Designing a minibinder against ThiS

The target was the thiamine biosynthesis protein ThiS from an Acidobacteriota bacterium.

Target sequence: MKLEINGEEKSFEWPLTLLSLIEQMGLKPDRVAVELNREIVSRDRWAQTNLADGDRLEIVHFVGGGRNSCSASSAANLDFPPGTPLVTSEIH

Starting binder: PSEEEIVLARMEEVRDNPESTRAKLFFMFDLMEFVEGVVLSRGSEEYEKRRKMLIRILNKAKENGLSESLIKTAVELGILLAKDIIDYLNQ

Predicted starting complex, target first:
Amino acid sequence: MKLEINGEEKSFEWPLTLLSLIEQMGLKPDRVAVELNREIVSRDRWAQTNLADGDRLEIVHFVGGGRNSCSASSAANLDFPPGTPLVTSEIH
Amino acid sequence: PSEEEIVLARMEEVRDNPESTRAKLFFMFDLMEFVEGVVLSRGSEEYEKRRKMLIRILNKAKENGLSESLIKTAVELGILLAKDIIDYLNQ
Repeated sequence: MKLEINGEEKSFEWPLTLLSLIEQMGLKPDRVAVELNREIVSRDRWAQTNLADGDRLEIVHFVGGGRNSCSASSAANLDFPPGTPLVTSEIH
Repeated sequence: PSEEEIVLARMEEVRDNPESTRAKLFFMFDLMEFVEGVVLSRGSEEYEKRRKMLIRILNKAKENGLSESLIKTAVELGILLAKDIIDYLNQ
């Protein structure tokens, strides 16, 4: 099956759930937000959400600063340590 | 601007641009950070103030028609991010 992920076409073997896709991409489920066909799918629904050929996904992975400094806040730093986003809304 | 004001501004962007993936992502990032701050403030005098602010934000998001999945995702990720920090500090 072919999926559009973050604007790029990728091929996967059938059958595939959102949870399986995230695991195959090597992403931690507790670090990821997913938009399937313009709707955010909460993590508790990923195992029950089957993917189909032609589905469009936007996948955002948070890596200590998935955007500007605000997502990388840490209690160990000066209250609000700056996080440097390695990835923006164009995350691959 | 305050953390609450930042989240409220993002909320308006989503309300005004409901098909925008970018608006949804920015809202989620800033709400996540707010939620993380609430969780990490447990045991301090700031906690009740921050918790009340979060409840206000969540109620306003629902009133502005933001999807439950969007809100739930941001809250859950913020809680998990806070737990990671707490676990690290306990090592």

All structures and binding effects described here are model predictions, and experiments might show something different.

The first step made two replacements in the binder, Thr21Lys in helix 2 and Leu77Ile in helix 4. The starting design had no reliable docking position, so neither old residue had contacts to speak of. The pair likely disfavored complex formation. The variant could not be placed reliably either, leaving no structural explanation, and the starting design remained the current lead.

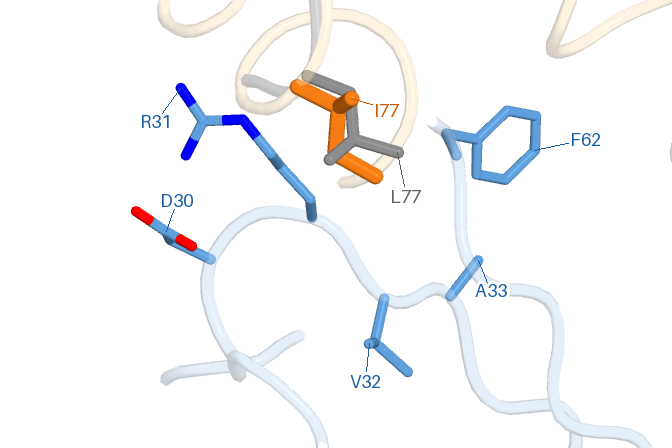
Leu77Ile near target Asp30, Arg31 and Phe62, with the old side chain in gray, the new one in orange and target residues in blue. Here and below, any dashes link polar atoms that lie close in one sampled model; only those that persist from model to model count as bonds in the text.

Next came Glu3Lys in helix 1 and Arg22Lys in helix 2, again at positions with no assignable partners. Together they had a roughly neutral influence on predicted binding. One reversed a charge and the other conserved it, but the binder still found no settled place on the target, and neither was kept.

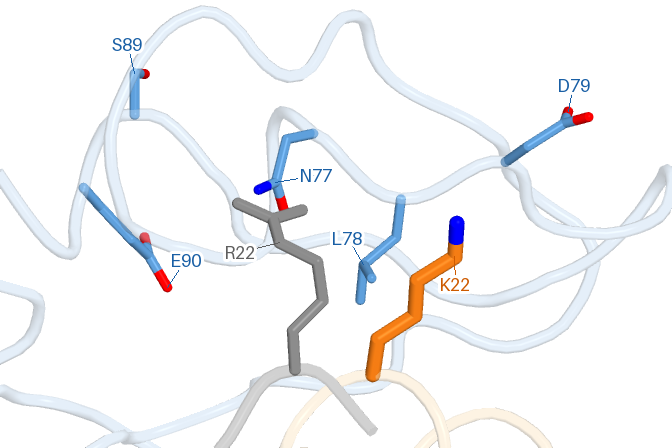
Arg22Lys near target Asn77, Leu78 and Asp79.

The third step combined Phe29Met in helix 2 with Leu80Ser in helix 4, whose original contacts were likewise unknown. The two pushed predicted binding upward, and this design became the current lead. A credible complex now appeared, with Met29 against the target's Phe62 and Ser71, and Ser80 against its Asp30. A flexible methionine may fit beside an aromatic ring more easily than a second rigid ring, and serine suits a carboxylate neighbor better than leucine, though the two contributions could not be separated.

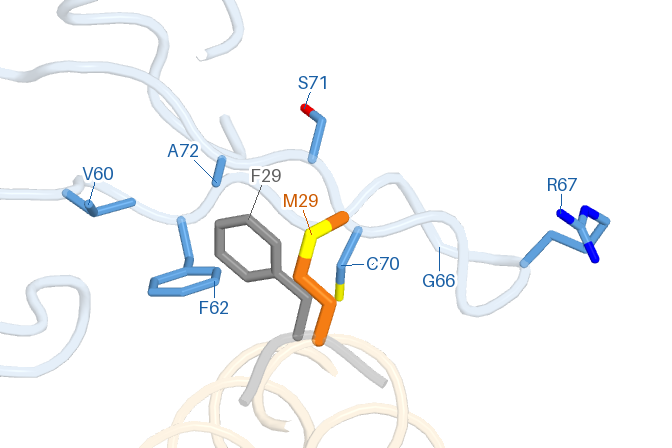
Phe29Met near target Val60, Phe62 and Ser71.

Ser69Thr then altered a helix 4 residue that rested against the target's Ile40. It was predicted to strongly disfavor complex formation and was dropped. The binder no longer docked convincingly. Threonine adds only a methyl group, but it branches right next to the backbone, and I suspect there was no room for that so close to Ile40.

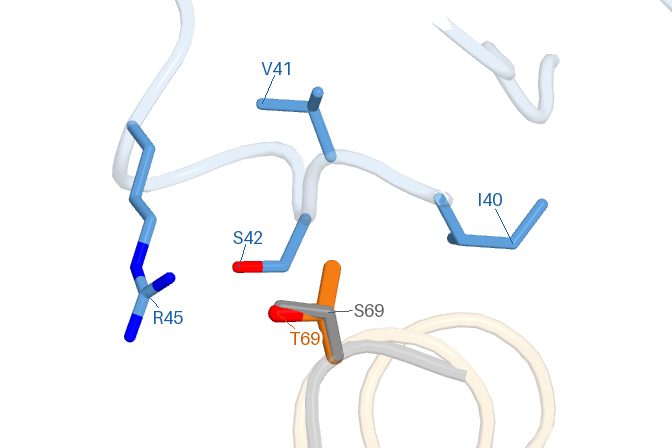
Ser69Thr near target Ile40, Val41 and Ser42.

Glu19Lys reversed the charge of a binder loop residue that formed a salt bridge with the target's Arg38. Its influence on modelled binding was about neutral, so the current lead stood. The binder shifted, and Lys19 made a backbone hydrogen bond with Arg38 instead. Either that compensated or the salt bridge was worth little, as is common for ion pairs on flexible loops.

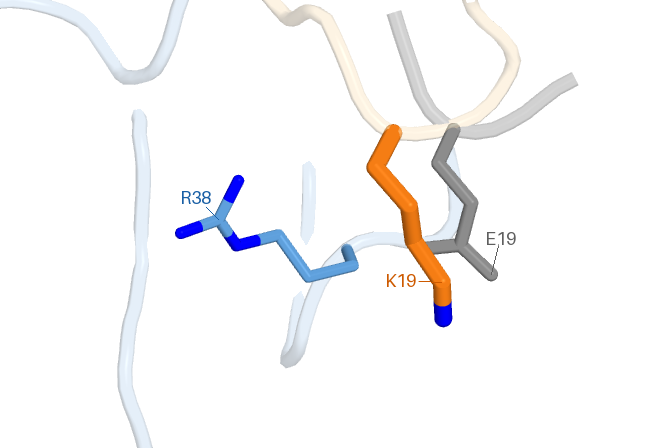
Glu19Lys beside target Arg38.

Leu70Ile, in helix 4, changed another residue lying against the target's Ile40. It pushed predicted binding sharply downward and was discarded. No dependable arrangement of the complex remained. Since the two side chains are the same size and similarly hydrophobic, this contact probably depended on the particular shape of leucine.

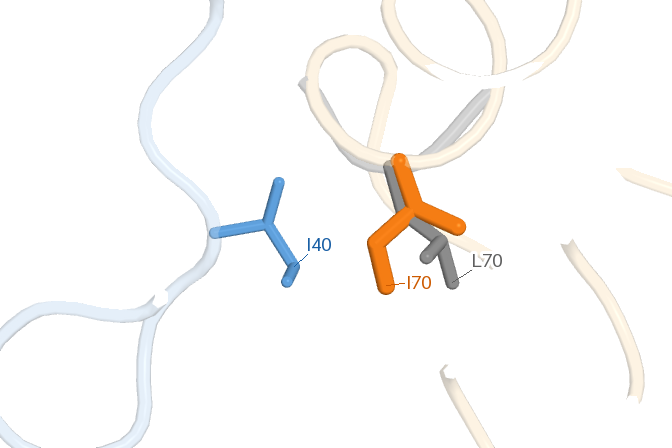
Leu70Ile beside target Ile40.

Leu77Ile was then tried alone, now on a binder whose Leu77 touched the target's Arg31 and Phe62. It likely favored complex formation and was carried forward. Ile77 kept both partners, while the binder's Ser80 gained hydrogen bonds to target Asp30 and Arg31, and its Glu19 gained a backbone hydrogen bond to target Arg38. The binder's Met28 lost touch with Phe62. Isoleucine seems to have seated helix 4 so that neighboring polar groups paired better, a benefit not apparent in the first step, with its different background and accompanying replacement.

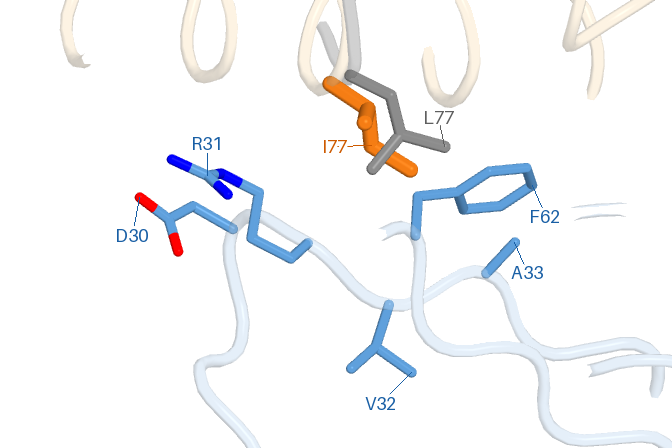
Leu77Ile near target Asp30, Arg31 and Phe62.

Ile77Tyr put an aromatic ring at that same position, against target Arg31 and Phe62. This replacement within the binding region strongly disfavored modelled binding, and Ile77 stayed. The complex lost its defined arrangement. Tyrosine can stack with both arginine and phenylalanine, but the space here was probably too small for it.

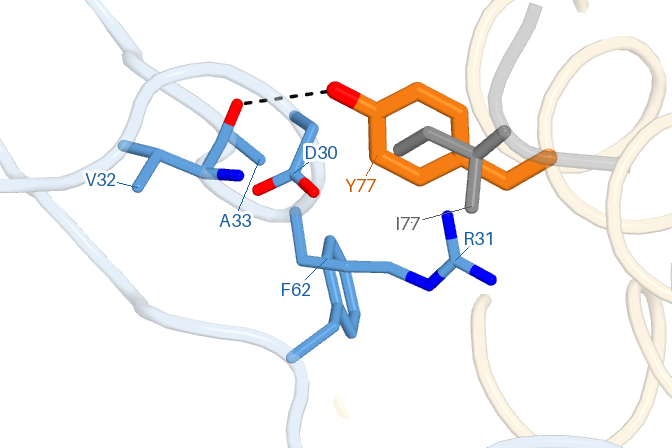
Ile77Tyr near target Arg31, Ala33 and Phe62.

The following step paired Leu70Phe with Asp84Tyr, both in helix 4. Leu70 had contacted the target's Ile40, and Asp84 had formed a salt bridge with its Arg31. The pair drove predicted binding far down and was not kept. The binder could no longer be placed with confidence. Crowding at Ile40 and loss of the ion pair were both plausible causes, and this step could not distinguish them.

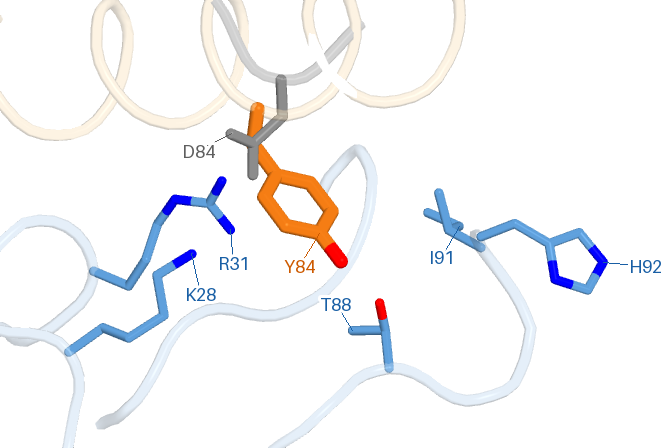
Asp84Tyr near target Lys28, Arg31 and His92.

Asp84Tyr was next made by itself, removing the salt bridge to target Arg31 while leaving Leu70 alone. It likely disfavored complex formation by a wide margin, so it too was dropped. Again there was no reliable docking, which showed that this replacement could account for the previous result without Leu70Phe. The carboxylate probably anchored this end of helix 4 in a way that a bulky, neutral ring could not.

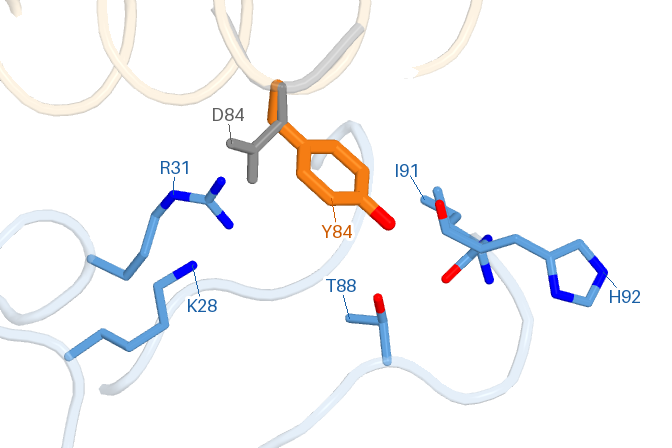
Asp84Tyr near target Arg31, Thr88 and Ile91.

Ser69Ala and Leu81Arg followed, at helix 4 positions touching the target's Ile40 and Arg31, respectively. Their joint influence on predicted binding was close to neutral, and neither was adopted. Both new residues kept those partners as the binder shifted. Its Ile85 reached target Gly65, and its Glu19 traded the backbone hydrogen bond with target Arg38 for a salt bridge. The tolerance of alanine suggested that position 69 needed smallness more than a hydroxyl. Arg81 may have used its aliphatic stem for packing despite the like charge of Arg31, although opposing effects could have canceled.

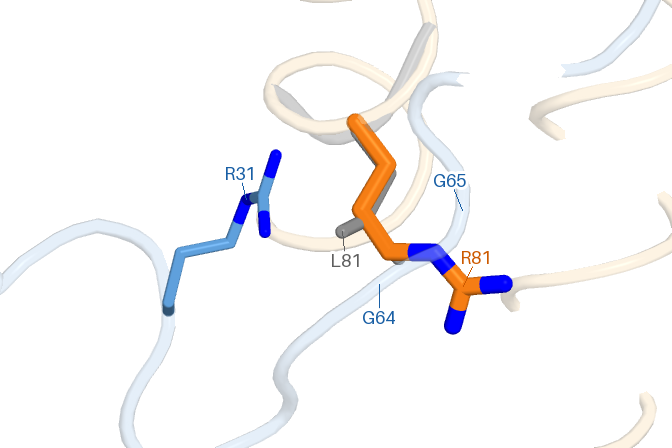
Leu81Arg near target Arg31, Gly64 and Gly65.

Leu70Phe was then combined with Glu76Ala, changing the leucine against target Ile40 and a helix 4 glutamate that formed a salt bridge with target Arg43. Together they pushed computed binding steeply downward, and the current lead was unchanged. The variant had no trustworthy placement. An oversized ring would fit the sensitivity to shape already seen at position 70, but the lost salt bridge could also have mattered.

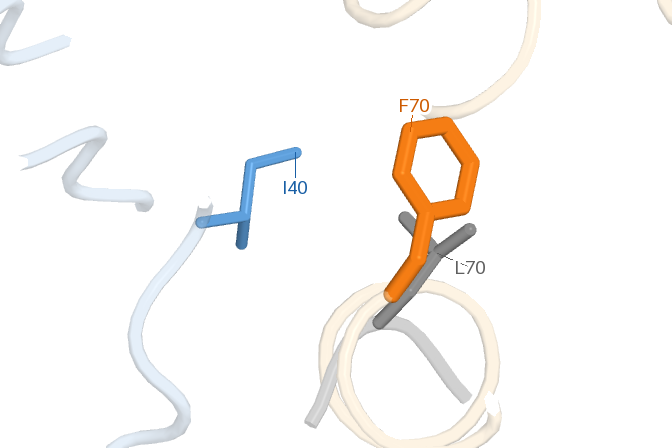
Leu70Phe beside target Ile40.

Leu81Met came next, at the position lying against the target's Arg31. It likely favored complex formation and joined the current lead. Met81 touched the same arginine, with some repositioning of the binder, so no new partner explained the gain. Perhaps an unbranched, flexible side chain followed the arginine's stem better than leucine, without the extra positive charge that Arg81 had brought.

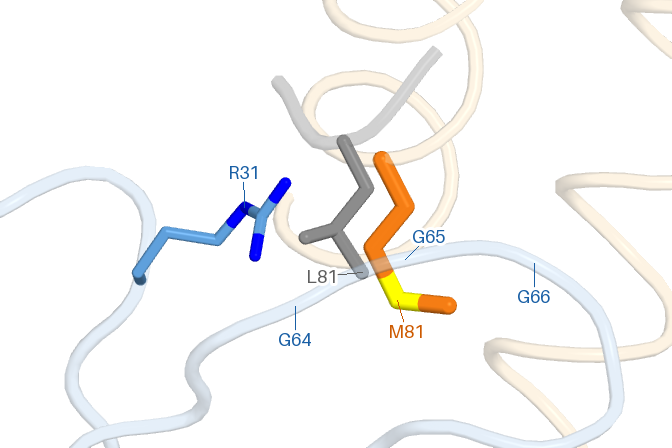
Leu81Met near target Arg31, Gly65 and Gly66.

The next step joined Glu3Leu, at a helix 1 position with no consistent target contact, to Leu25Phe in helix 2, where leucine touched the target's Val60 and Phe62. The combination favored modelled binding, and both were carried forward. Leu3 still had no steady partner. As the binder adjusted, Phe25 kept the old contacts and extended to target Ala33, Glu35, Ile40 and Phe80. A broad ring covering more of this largely hydrophobic face is the natural explanation, though neither replacement was tested alone.

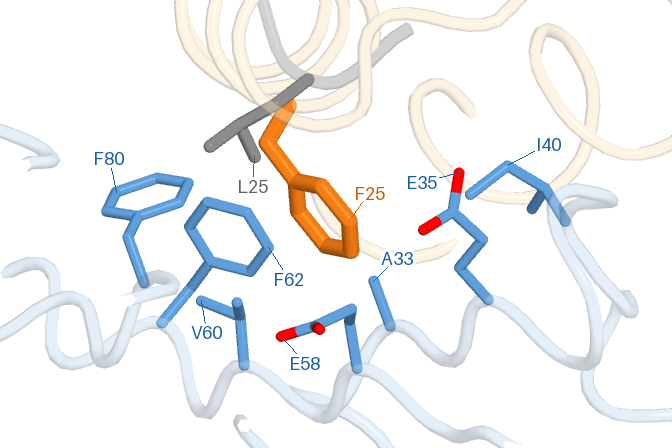
Leu25Phe among target Ala33, Glu35, Ile40, Val60, Phe62 and Phe80.

Glu36Pro in helix 2 was tried with Glu76Asn in helix 4. By now Glu36 only grazed the target's Gly65 and Gly66, and Glu76 only brushed its Arg43. The pair sent predicted binding sharply downward and was rejected. Docking became unreliable, which such marginal contacts hardly explained. Proline interrupts helical hydrogen bonding and asparagine is a poor helix former, so the damage may have been to the binder's own structure.

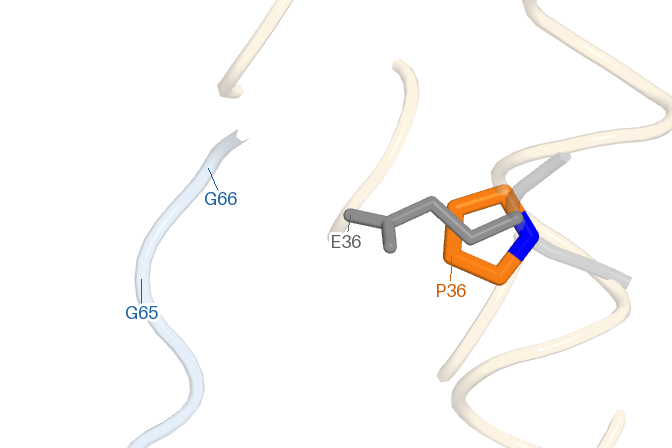
Glu36Pro near target Gly65 and Gly66.

Thr73Arg lengthened a helix 4 side chain that sat on the target's Ala33. It was predicted to heavily disfavor complex formation and was not retained. Arg73 did find partners, hydrogen bonding to the target backbone at Pro29 and Val32 and lying against Arg43. But the binder moved, and its Phe25 lost target Ala33, Glu35 and Ile40 while picking up Glu58. The new hydrogen bonds apparently cost the central packing, and brought two positive charges together besides.

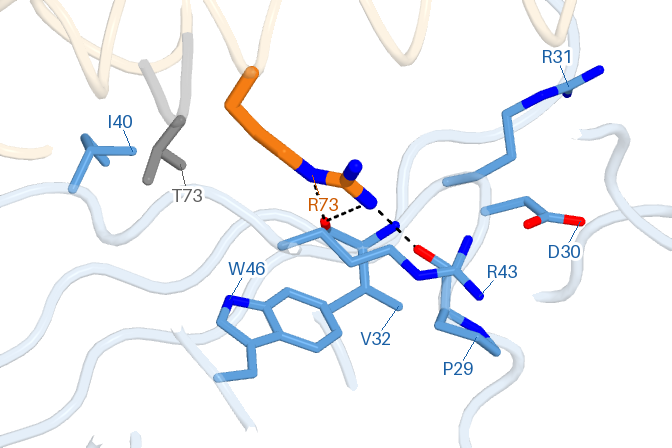
Thr73Arg near target Pro29, Val32 and Arg43.

Glu19Lys was then revisited alongside Lys72Ile in helix 4. Glu19 had only a faint contact with the target's Arg38, whereas Lys72 formed a salt bridge with its Asp44. The two replacements disfavored predicted binding, and the current lead held. Lys19 again made a backbone hydrogen bond with Arg38, while Ile72 scarcely reached target Ser42. Because Glu19Lys had been neutral on an earlier design, the lost Asp44 salt bridge was the likelier cause.

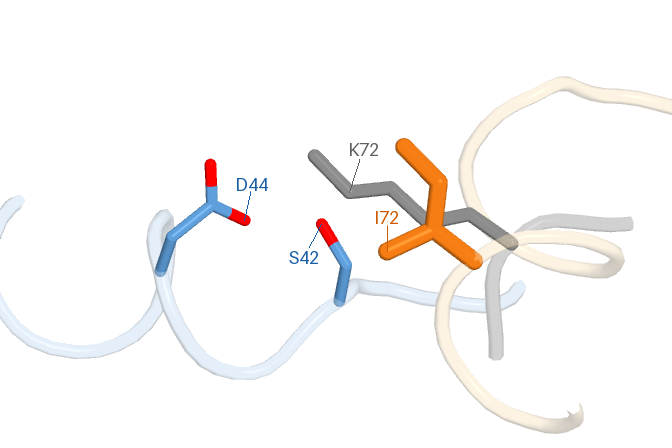
Lys72Ile near target Ser42 and Asp44.

Met28Phe changed a helix 2 residue nestled against the target's Ala33 and Ile40. It pushed modelled binding far downward and was set aside. No convincing complex remained. With the binder's Phe25 already covering those two residues, there was probably no space for another rigid ring.

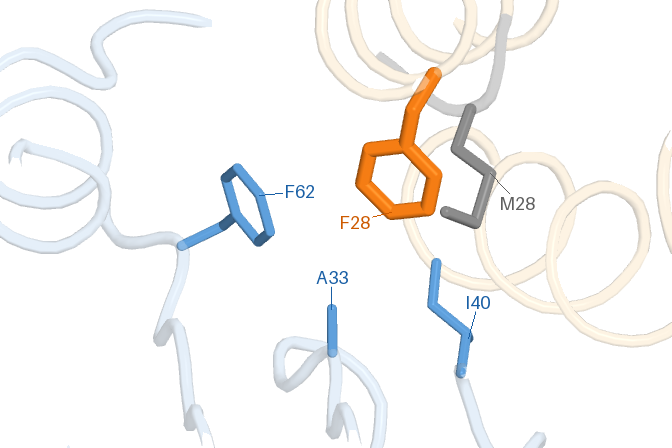
Met28Phe near target Ala33, Ile40 and Phe62.

Ile77Leu restored the original residue at the position contacting target Arg31 and Phe62. It likely disfavored complex formation, and strongly, so Ile77 was retained. Leu77 kept both partners, but the binder shifted, and its Phe25, Met28 and Ser80 lost their respective interactions with target Glu35, Ile40 and Asp30. This supported the idea that isoleucine's shape set the seating of the wider interface.

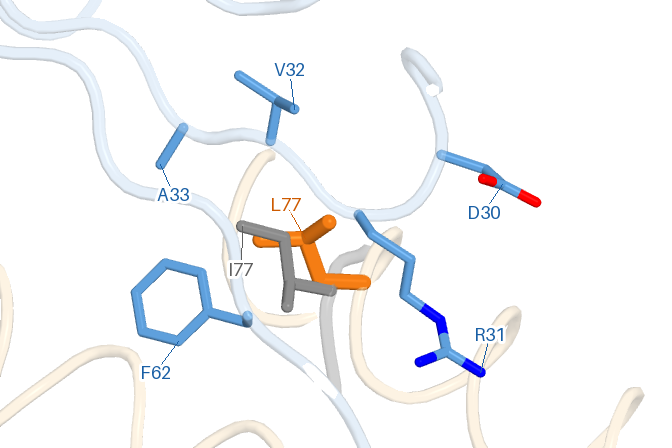
Ile77Leu near target Asp30, Arg31 and Phe62.

The best design overall carried Glu3Leu, Leu25Phe, Phe29Met, Leu77Ile, Leu80Ser and Leu81Met. It was predicted to bind far better than the starting design, with a confidently modelled interface built from helices 2 and 4.

Final binder: PSLEEIVLARMEEVRDNPESTRAKFFFMMDLMEFVEGVVLSRGSEEYEKRRKMLIRILNKAKENGLSESLIKTAVEIGISMAKDIIDYLNQ

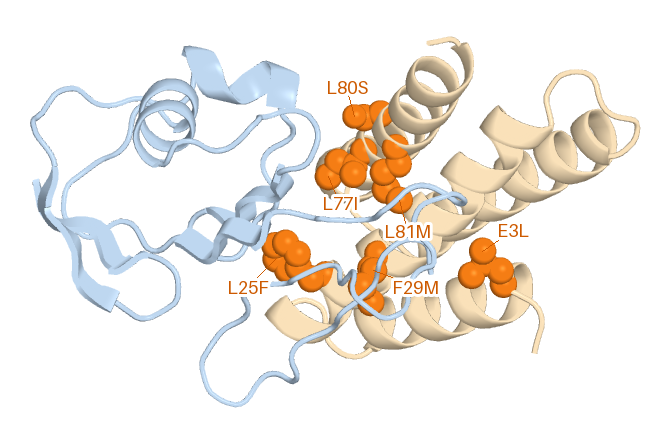
The whole final complex, with the target in pale blue, the binder in pale orange and the side chains that differ from the start as orange spheres.

For this target, the predictions favor close hydrophobic packing over its Ala33, Ile40, Val60 and Phe62. On the binder, that meant a broad ring at position 25, flexible methionines at 28 and 29, a small residue at 69, leucine at 70, a compact threonine at 73 and specifically isoleucine at 77, with Met81 along the target's Arg31. Around this core they favor matched polar partners: binder Asp84 for target Arg31, Ser80 for Asp30 and probably Lys72 for Asp44. Binder Thr21 and Lys24 also paired with target Glu35, though their individual importance was not established, while the charge at binder position 19 mattered little.

The predictions argue against extra bulk at binder positions 28, 73 and 77, against branching next to the backbone at 69 and 70, against giving up the Asp84 salt bridge and, less directly, against helix-disrupting residues even at the margins. They favor a side chain that preserves the seating of both helices over one that merely adds contacts of its own.